# Redesigning an antibody Fv against a DUF3892 protein

The target is a DUF3892 domain-containing protein from a Betaproteobacteria bacterium.

Target sequence: MSARRIKAVRTRRLKGNEEVTHLGEGPGSGYRWLSVREVIRAIEAGERFYIEAGSESLLLSVQKASDGRKSLAVGFEPSAELLLTLPRDPG

Starting Fv, with each chain numbered sequentially: VH: EVQLVESGGGLVQPGGSLRLSCAASGFDYSLSFFHWVRQSPGKGLEWVARILLLNGFTRYADSVKGRFTISADTSKNTAYLQMNSLRAEDTAIYYCSRKPLSLPYLRMYWGQGTLVTVSS VL: DIQMTQSPILLSASVGDRVTITCRASQDIYNYLAWYQQRTNGSPRLLIYSATSLQSGVPSRFSGSRSGTDFTLTISSLQPEDEADYYCQQFNSYPLTFGAGTKVEIK

Modelled complex:
Amino acid sequence: MSARRIKAVRTRRLKGNEEVTHLGEGPGSGYRWLSVREVIRAIEAGERFYIEAGSESLLLSVQKASDGRKSLAVGFEPSAELLLTLPRDPG
Amino acid sequence: EVQLVESGGGLVQPGGSLRLSCAASGFDYSLSFFHWVRQSPGKGLEWVARILLLNGFTRYADSVKGRFTISADTSKNTAYLQMNSLRAEDTAIYYCSRKPLSLPYLRMYWGQGTLVTVSS
Amino acid sequence: DIQMTQSPILLSASVGDRVTITCRASQDIYNYLAWYQQRTNGSPRLLIYSATSLQSGVPSRFSGSRSGTDFTLTISSLQPEDEADYYCQQFNSYPLTFGAGTKVEIK
């Protein structure tokens, strides 16, 4: 089973902080957009996603907080902040 | 091999400012997190701030937010900690540490430290 | 914030003894834990990463283990050069936090 590459993100600003809302994948000139929630569900269903950061490929994983809330993490960094290294939606 | 050398510590009065430097060698700095960690007898080891060199993203401990600024100059392979509005409780040995982006493991490498003393 | 409760604060042992130091995390941190050694006048040195993995160049007498939120550093046969302070650190969430330390003394 091949891993799916995330190439771009959509974000929103909340009090000056940039937060990822969608992840873009796919070949060619356009992206298929998935919400963070959809990516979490796909990872839990056994799919693998990754990004390229510099010369490295870093897998996405799901973190679960003690209160049960789920979020994305990248590599072994305890946050999804590495997703902000990706290009934003041009439009 | 990775080497980290901290500098810029010294004696400063409360309310004063100081800028620490962390000169790094032996790796591609764009592929690293740089952290500042301090150590004092009263609070032990305390994480202060970090910067991701790839995109300049920063995080700070609550105790230093608004007073300290972490930055980097990739052309000089150097990270900085600008410390303003210094307080007695900021007195510590300040270590620069590096966490490579390319390693899947949660580990940090440390410099030798630089002493900051905040006292009247 | 995640509190790391480290014990004992002070441990006195003889050369050759098996030494055990523990850290308890205030919430689940999975395997996102490191152990450091700090000799007098030295900076921290990484011993164990990811809770159980031995850092390159660290003697094999050092080992790490995890049971839930309890983490253990073991020195199987204490040597004179192991006299130092030992710290755990969690990497599960910011702020990154450390245990208060364990001083290991040779009798």

All structures here are computed, and every effect on binding is inferred from those models rather than measured.

## Round 1: VL Y32→R

The first swap replaces a tyrosine in CDR-L1 with arginine. The starting Fv has no reliable modelled placement on the target, so the tyrosine's partners are unknown.

Predicted affinity rises, and the variant becomes the incumbent. The complex now takes a defined arrangement, with VL R32 grazing target S61 and Q63. A long hydrogen-bond donor may suit this polar strand, although such light contact hardly explains the gain.

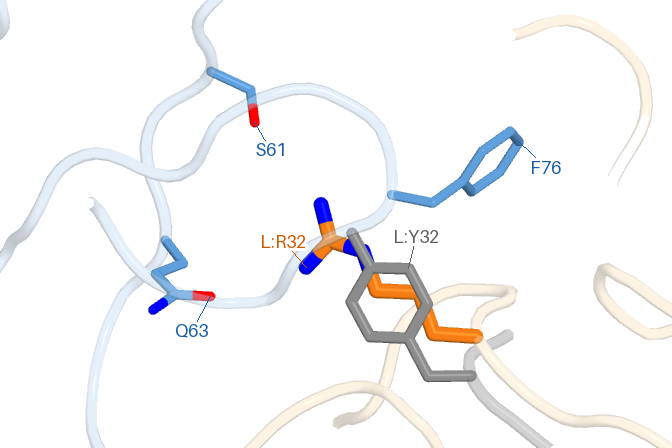
VL Y32→R near target S61, Q63 and F76, with the old side chain gray, the new one orange and target residues blue. Each close-up shows one of several predicted models, with close polar atoms joined by dashes; the text goes by what most predictions agree on, which may be fewer bonds.

## Round 2: VH F33→Y

VH F33, in CDR-H1, rests against target E77 and L82. Tyrosine adds a hydroxyl to its ring.

Predicted affinity is essentially unchanged, and the incumbent stays. VH Y33 keeps the packing on E77 and hydrogen-bonds to it, but no longer packs against L82. The polar gain may simply offset the nonpolar loss.

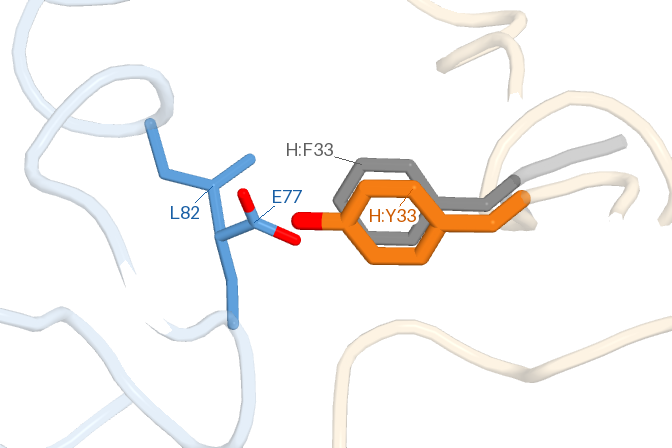
VH F33→Y beside target E77 and L82.

## Round 3: VH L31→V

Also in CDR-H1, VH L31 skims target A53, G54, S55 and E56. Valine is shorter and branches closer to the backbone.

The variant scores about level with the incumbent and is set aside. VH V31 only brushes G54. Elsewhere, VH P104 replaces VH L103 against target F76, and VH F33 loses its packing on target L82. The contacts appear to be reshuffled without net benefit.

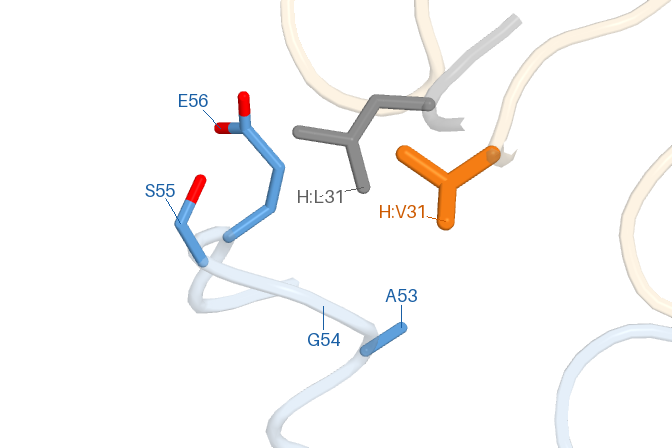
VH L31→V alongside target A53, G54, S55 and E56.

## Round 4: VH R50→K/L52→Q/L106→V

In CDR-H2, VH R50 forms salt bridges with target E77 and E81, while VH L52 packs against target L82. VH L106, in CDR-H3, lightly touches target F76.

Predicted affinity falls, so all three swaps are dropped. The model no longer places the Fv with confidence. Lysine keeps the charge but lacks arginine's broad hydrogen-bonding group, glutamine makes a nonpolar contact polar, and valine shortens the reach toward F76. Any of these could be responsible.

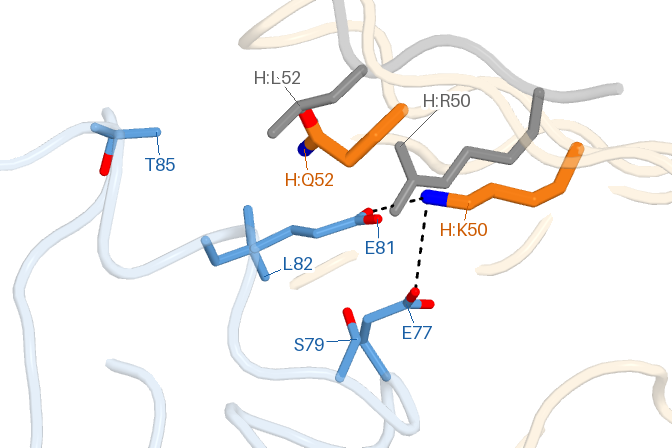
VH R50→K/L52→Q with target E77, S79, E81, L82 and T85.

## Round 5: VH L54→M/F57→D/L101→F

VH L54 and F57, both in CDR-H2, lie against the target helix at T85 and L84, respectively. From CDR-H3, VH L101 contacts target L58 and L82.

This combination scores below the incumbent and is discarded. No dependable binding arrangement emerges. Aspartate is a poor chemical partner for L84, and phenylalanine could crowd the space by L58 and L82, but the round cannot separate the three effects.

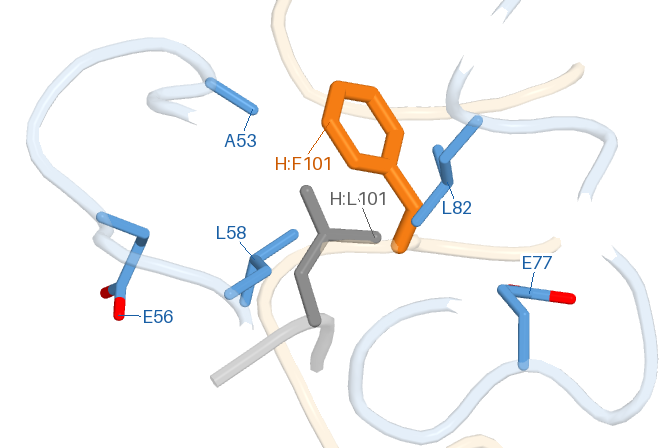
VH L101→F among target A53, E56, L58, E77 and L82.

## Round 6: VL Y94→I

VL Y94, in CDR-L3, packs against target E77 and P78 and hydrogen-bonds to E77. Isoleucine has neither its ring nor its hydroxyl.

Predicted affinity decreases, and tyrosine is retained. The variant's placement is too uncertain for contacts to be read. Tyrosine probably suits this loop because it offers both a flat face for the proline and a donor for the glutamate.

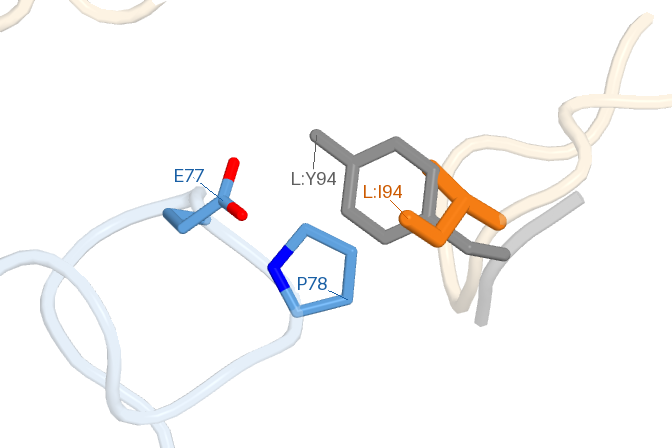
VL Y94→I near target E77 and P78, with the variant superimposed on the earlier design's pose.

## Round 7: VH R50→N

This swap changes VH R50 alone, replacing the salt-bridge partner of target E77 and E81 with a short, neutral amide.

The incumbent stands, as predicted affinity falls. Again the Fv finds no well-defined position. Asparagine presumably lacks both the charge and the reach to link the glutamates. Round 4 is consistent with a need for arginine itself, though lysine is never tested alone.

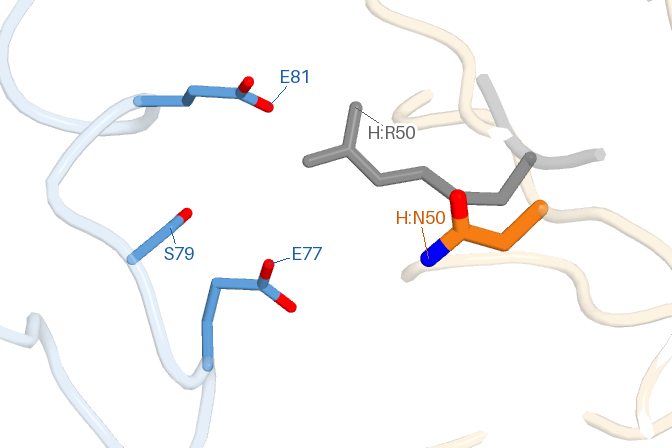
VH R50→N facing target E77, S79 and E81.

## Round 8: VH N55→I/L103→F/L106→I

VH N55, in CDR-H2, makes glancing contact with target E81, L84 and T85. In CDR-H3, VH L103 packs against target F76, which VH L106 only grazes.

Predicted affinity increases, and all three swaps enter the incumbent. VH I55 now packs on E81 and VH I106 on F76, while VH F103 has no consistent target partner. Firmer packing by the isoleucines is a plausible cause, since even glutamate offers a nonpolar stem, but no single swap can be credited.

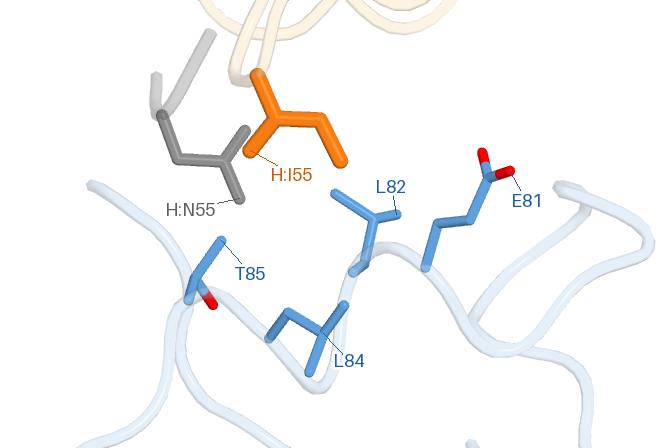
VH N55→I beside target E81, L82, L84 and T85.

## Round 9: VH F33→T

In the current incumbent, VH F33 packs only against target E77. Threonine replaces the ring with a small, polar side chain.

The variant scores above the incumbent and takes its place. VH T33 makes only faint contact with E77, so no new interaction accounts for the gain. Removing bulk may let the surrounding loops sit more comfortably on the target.

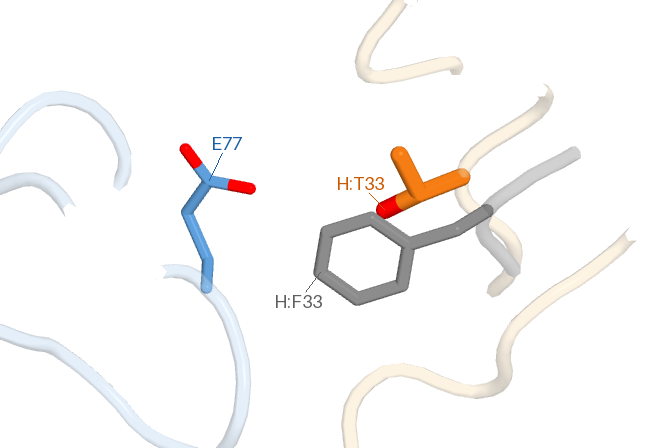
VH F33→T next to target E77.

## Round 10: VL Y30→Q

VL Y30, in CDR-L1, lies against target Q63 and K64. Glutamine offers a flexible amide in place of the ring.

Predicted affinity holds steady, and the swap is not adopted. VL Q30 hydrogen-bonds to the backbone of target V62 and K64. The VL N92 backbone also gains a hydrogen bond to target Q63, and VH L101 pairs backbone to backbone with target F76. These bonds may only compensate for the lost ring packing.

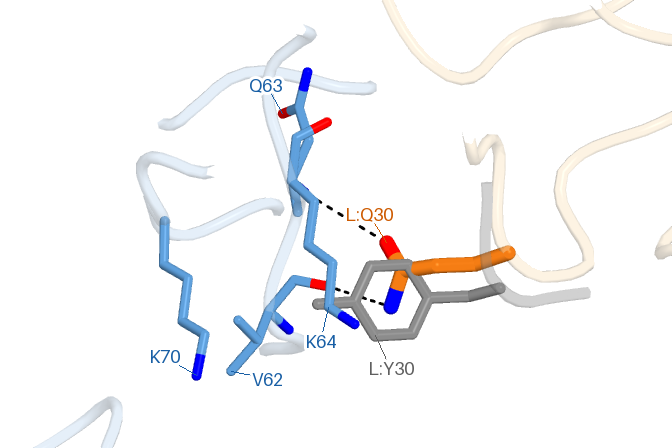
VL Y30→Q with target V62, Q63, K64 and K70.

## Round 11: VH L31→V

The swap from round 3 returns in an Fv that now carries the changes from rounds 8 and 9. Here VH L31 packs against target E56.

Predicted affinity rises, and valine is carried forward. VH V31 nestles against target A53, E56, L58 and L82, and its backbone hydrogen-bonds to E56. VH L101 gives up L58 but gains packing and a backbone pairing with target F76, whose backbone also bonds to VH K99.

The intervening changes, perhaps the smaller VH T33 nearby, seem to let valine settle into this largely nonpolar patch. A swap that is neutral in one background can help in another.

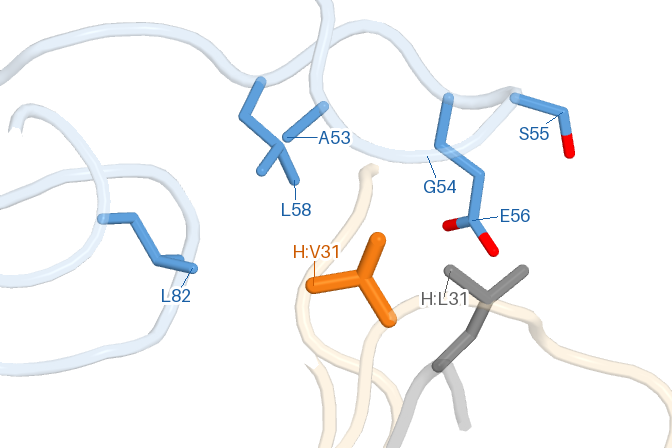
VH L31→V among target A53, G54, S55, E56, L58 and L82.

## Round 12: VH T33→Y

VH T33 is only in marginal contact with target E77. Tyrosine restores an aromatic ring at this position.

Predicted affinity decreases, so threonine stays. VH Y33 merely brushes target F76 and E77. Meanwhile VH V31 loses target L82, VH K99 loses its hydrogen bond to F76, and VH L101 stops packing there. Together with rounds 2 and 9, this suggests that either ring gets in the way of neighboring contacts.

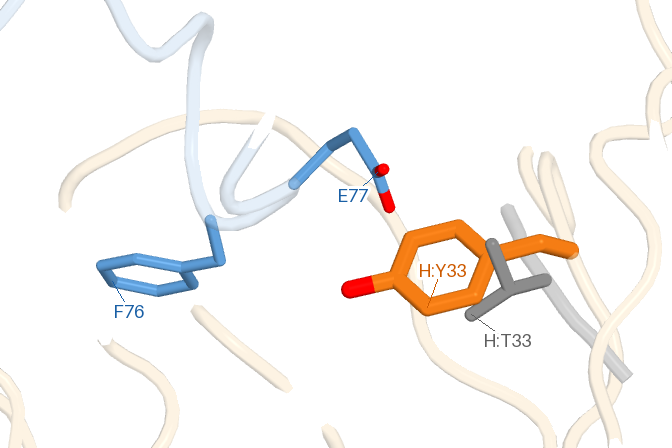
VH T33→Y near target F76 and E77.

## Round 13: VL S93→K

VL S93, in CDR-L3, just reaches target P78. Lysine adds length and positive charge.

Predicted affinity falls sharply, and the swap is rejected. VL K93 touches P78 just as lightly. VL Q27 picks up packing on target S66, while VL N92 loses its hydrogen bond to the backbone of target K64. Repulsion from K64 or a shifted loop might contribute, but the contacts leave the size of the drop unexplained.

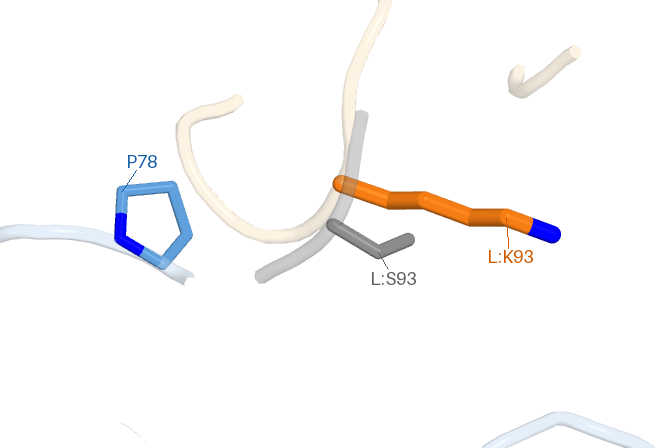
VL S93→K beside target P78.

## Round 14: VH L52→E

VH L52 makes a leucine-to-leucine contact with target L82. Glutamate is of comparable size but negatively charged.

The variant scores far below the incumbent and is dropped. No trustworthy complex is predicted. A carboxylate would be costly to bury against L82 and would probably be repelled by target E77 and E81 nearby.

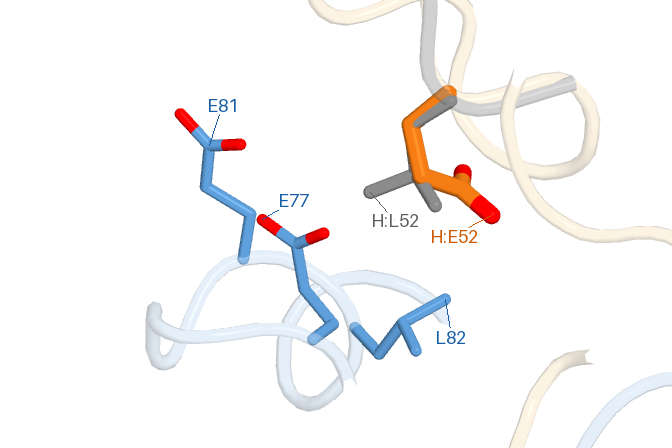
VH L52→E, overlaid on the earlier design's pose, with target E77, E81 and L82.

## Round 15: VH L52→Y

Here the same leucine, packed against target L82, gives way to a larger aromatic side chain.

Predicted affinity decreases steeply, leaving leucine in place. VH Y52 itself looks well connected, packing on target E77, E81 and L82 and hydrogen-bonding to S79, and VL Q27 gains contact with target S66. However, VH V31 loses target L82, VH L54 loses T85, and VH I55 loses E81. The ring probably props its neighbors away from the helix. With round 14, this points to a site sensitive to both size and polarity.

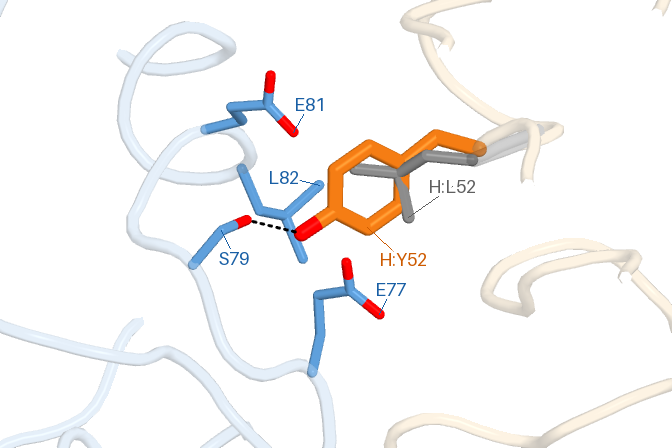
VH L52→Y among target E77, S79, E81 and L82.

## Round 16: VH I106→Y

VH I106 packs against target F76. Tyrosine changes this aliphatic partner to an aromatic one.

Predicted affinity shows no clear change, and the incumbent keeps isoleucine. VH Y106 also packs on F76, suggesting that either kind of surface serves here.

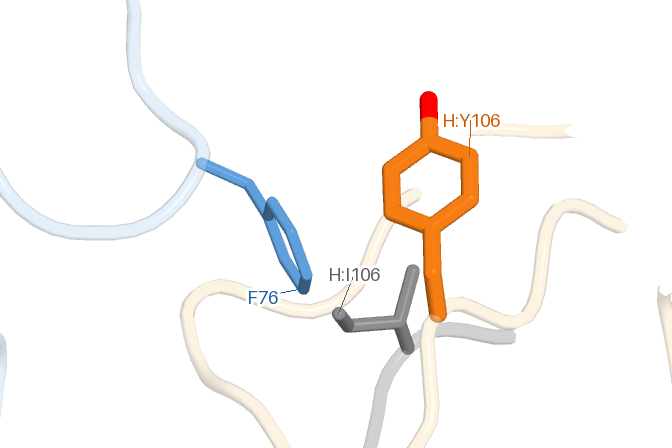
VH I106→Y against target F76.

## The resulting design

The best design is the incumbent from round 11, carrying VH L31→V/F33→T/N55→I/L103→F/L106→I and VL Y32→R. Its predicted affinity is far above that of the starting Fv, although the modelled interface is only moderately confident.

Final sequence: VH: EVQLVESGGGLVQPGGSLRLSCAASGFDYSVSTFHWVRQSPGKGLEWVARILLLIGFTRYADSVKGRFTISADTSKNTAYLQMNSLRAEDTAIYYCSRKPLSFPYIRMYWGQGTLVTVSS VL: DIQMTQSPILLSASVGDRVTITCRASQDIYNRLAWYQQRTNGSPRLLIYSATSLQSGVPSRFSGSRSGTDFTLTISSLQPEDEADYYCQQFNSYPLTFGAGTKVEIK

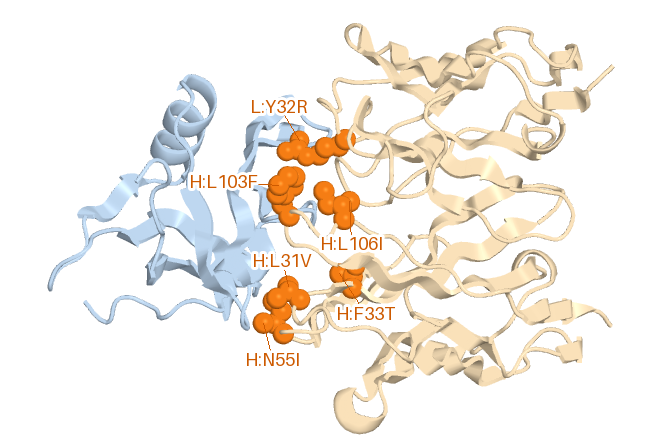
The whole final complex, with the target pale blue, the Fv pale orange and the side chains that differ from the start as orange spheres.

## What this target wants from a binder

The predictions favor positive charge facing target E77 and E81. VH R50 bridges both, VH R59 also pairs with E81, and VL Y94 supplies a hydroxyl for E77 and a ring for target P78.

Around target L82, they favor compact nonpolar side chains: leucine at VH 52 and valine at VH 31, which also reaches target A53 and L58. Small threonine at VH 33 appears to leave room for this packing. VH L54, I55 and F57 cover the helix at target E81, L84 and T85.

Target F76 takes hydrophobic packing from VH L101, F103 and I106, with tyrosine tolerated at 106, while its backbone bonds to VH K99 and L101. The margins are polar. VH S30 and S102 hydrogen-bond to target E56, VL R32 to target S61 and the V62 backbone, and VL D28 and N92 engage target K64.

The models argue against a ring at VH 33, an acid or bulky aromatic at VH 52, lysine at VL 93, and giving up VH R50 or VL Y94. Throughout, they favor side chains that preserve their neighbors' contacts over those that merely add contacts of their own.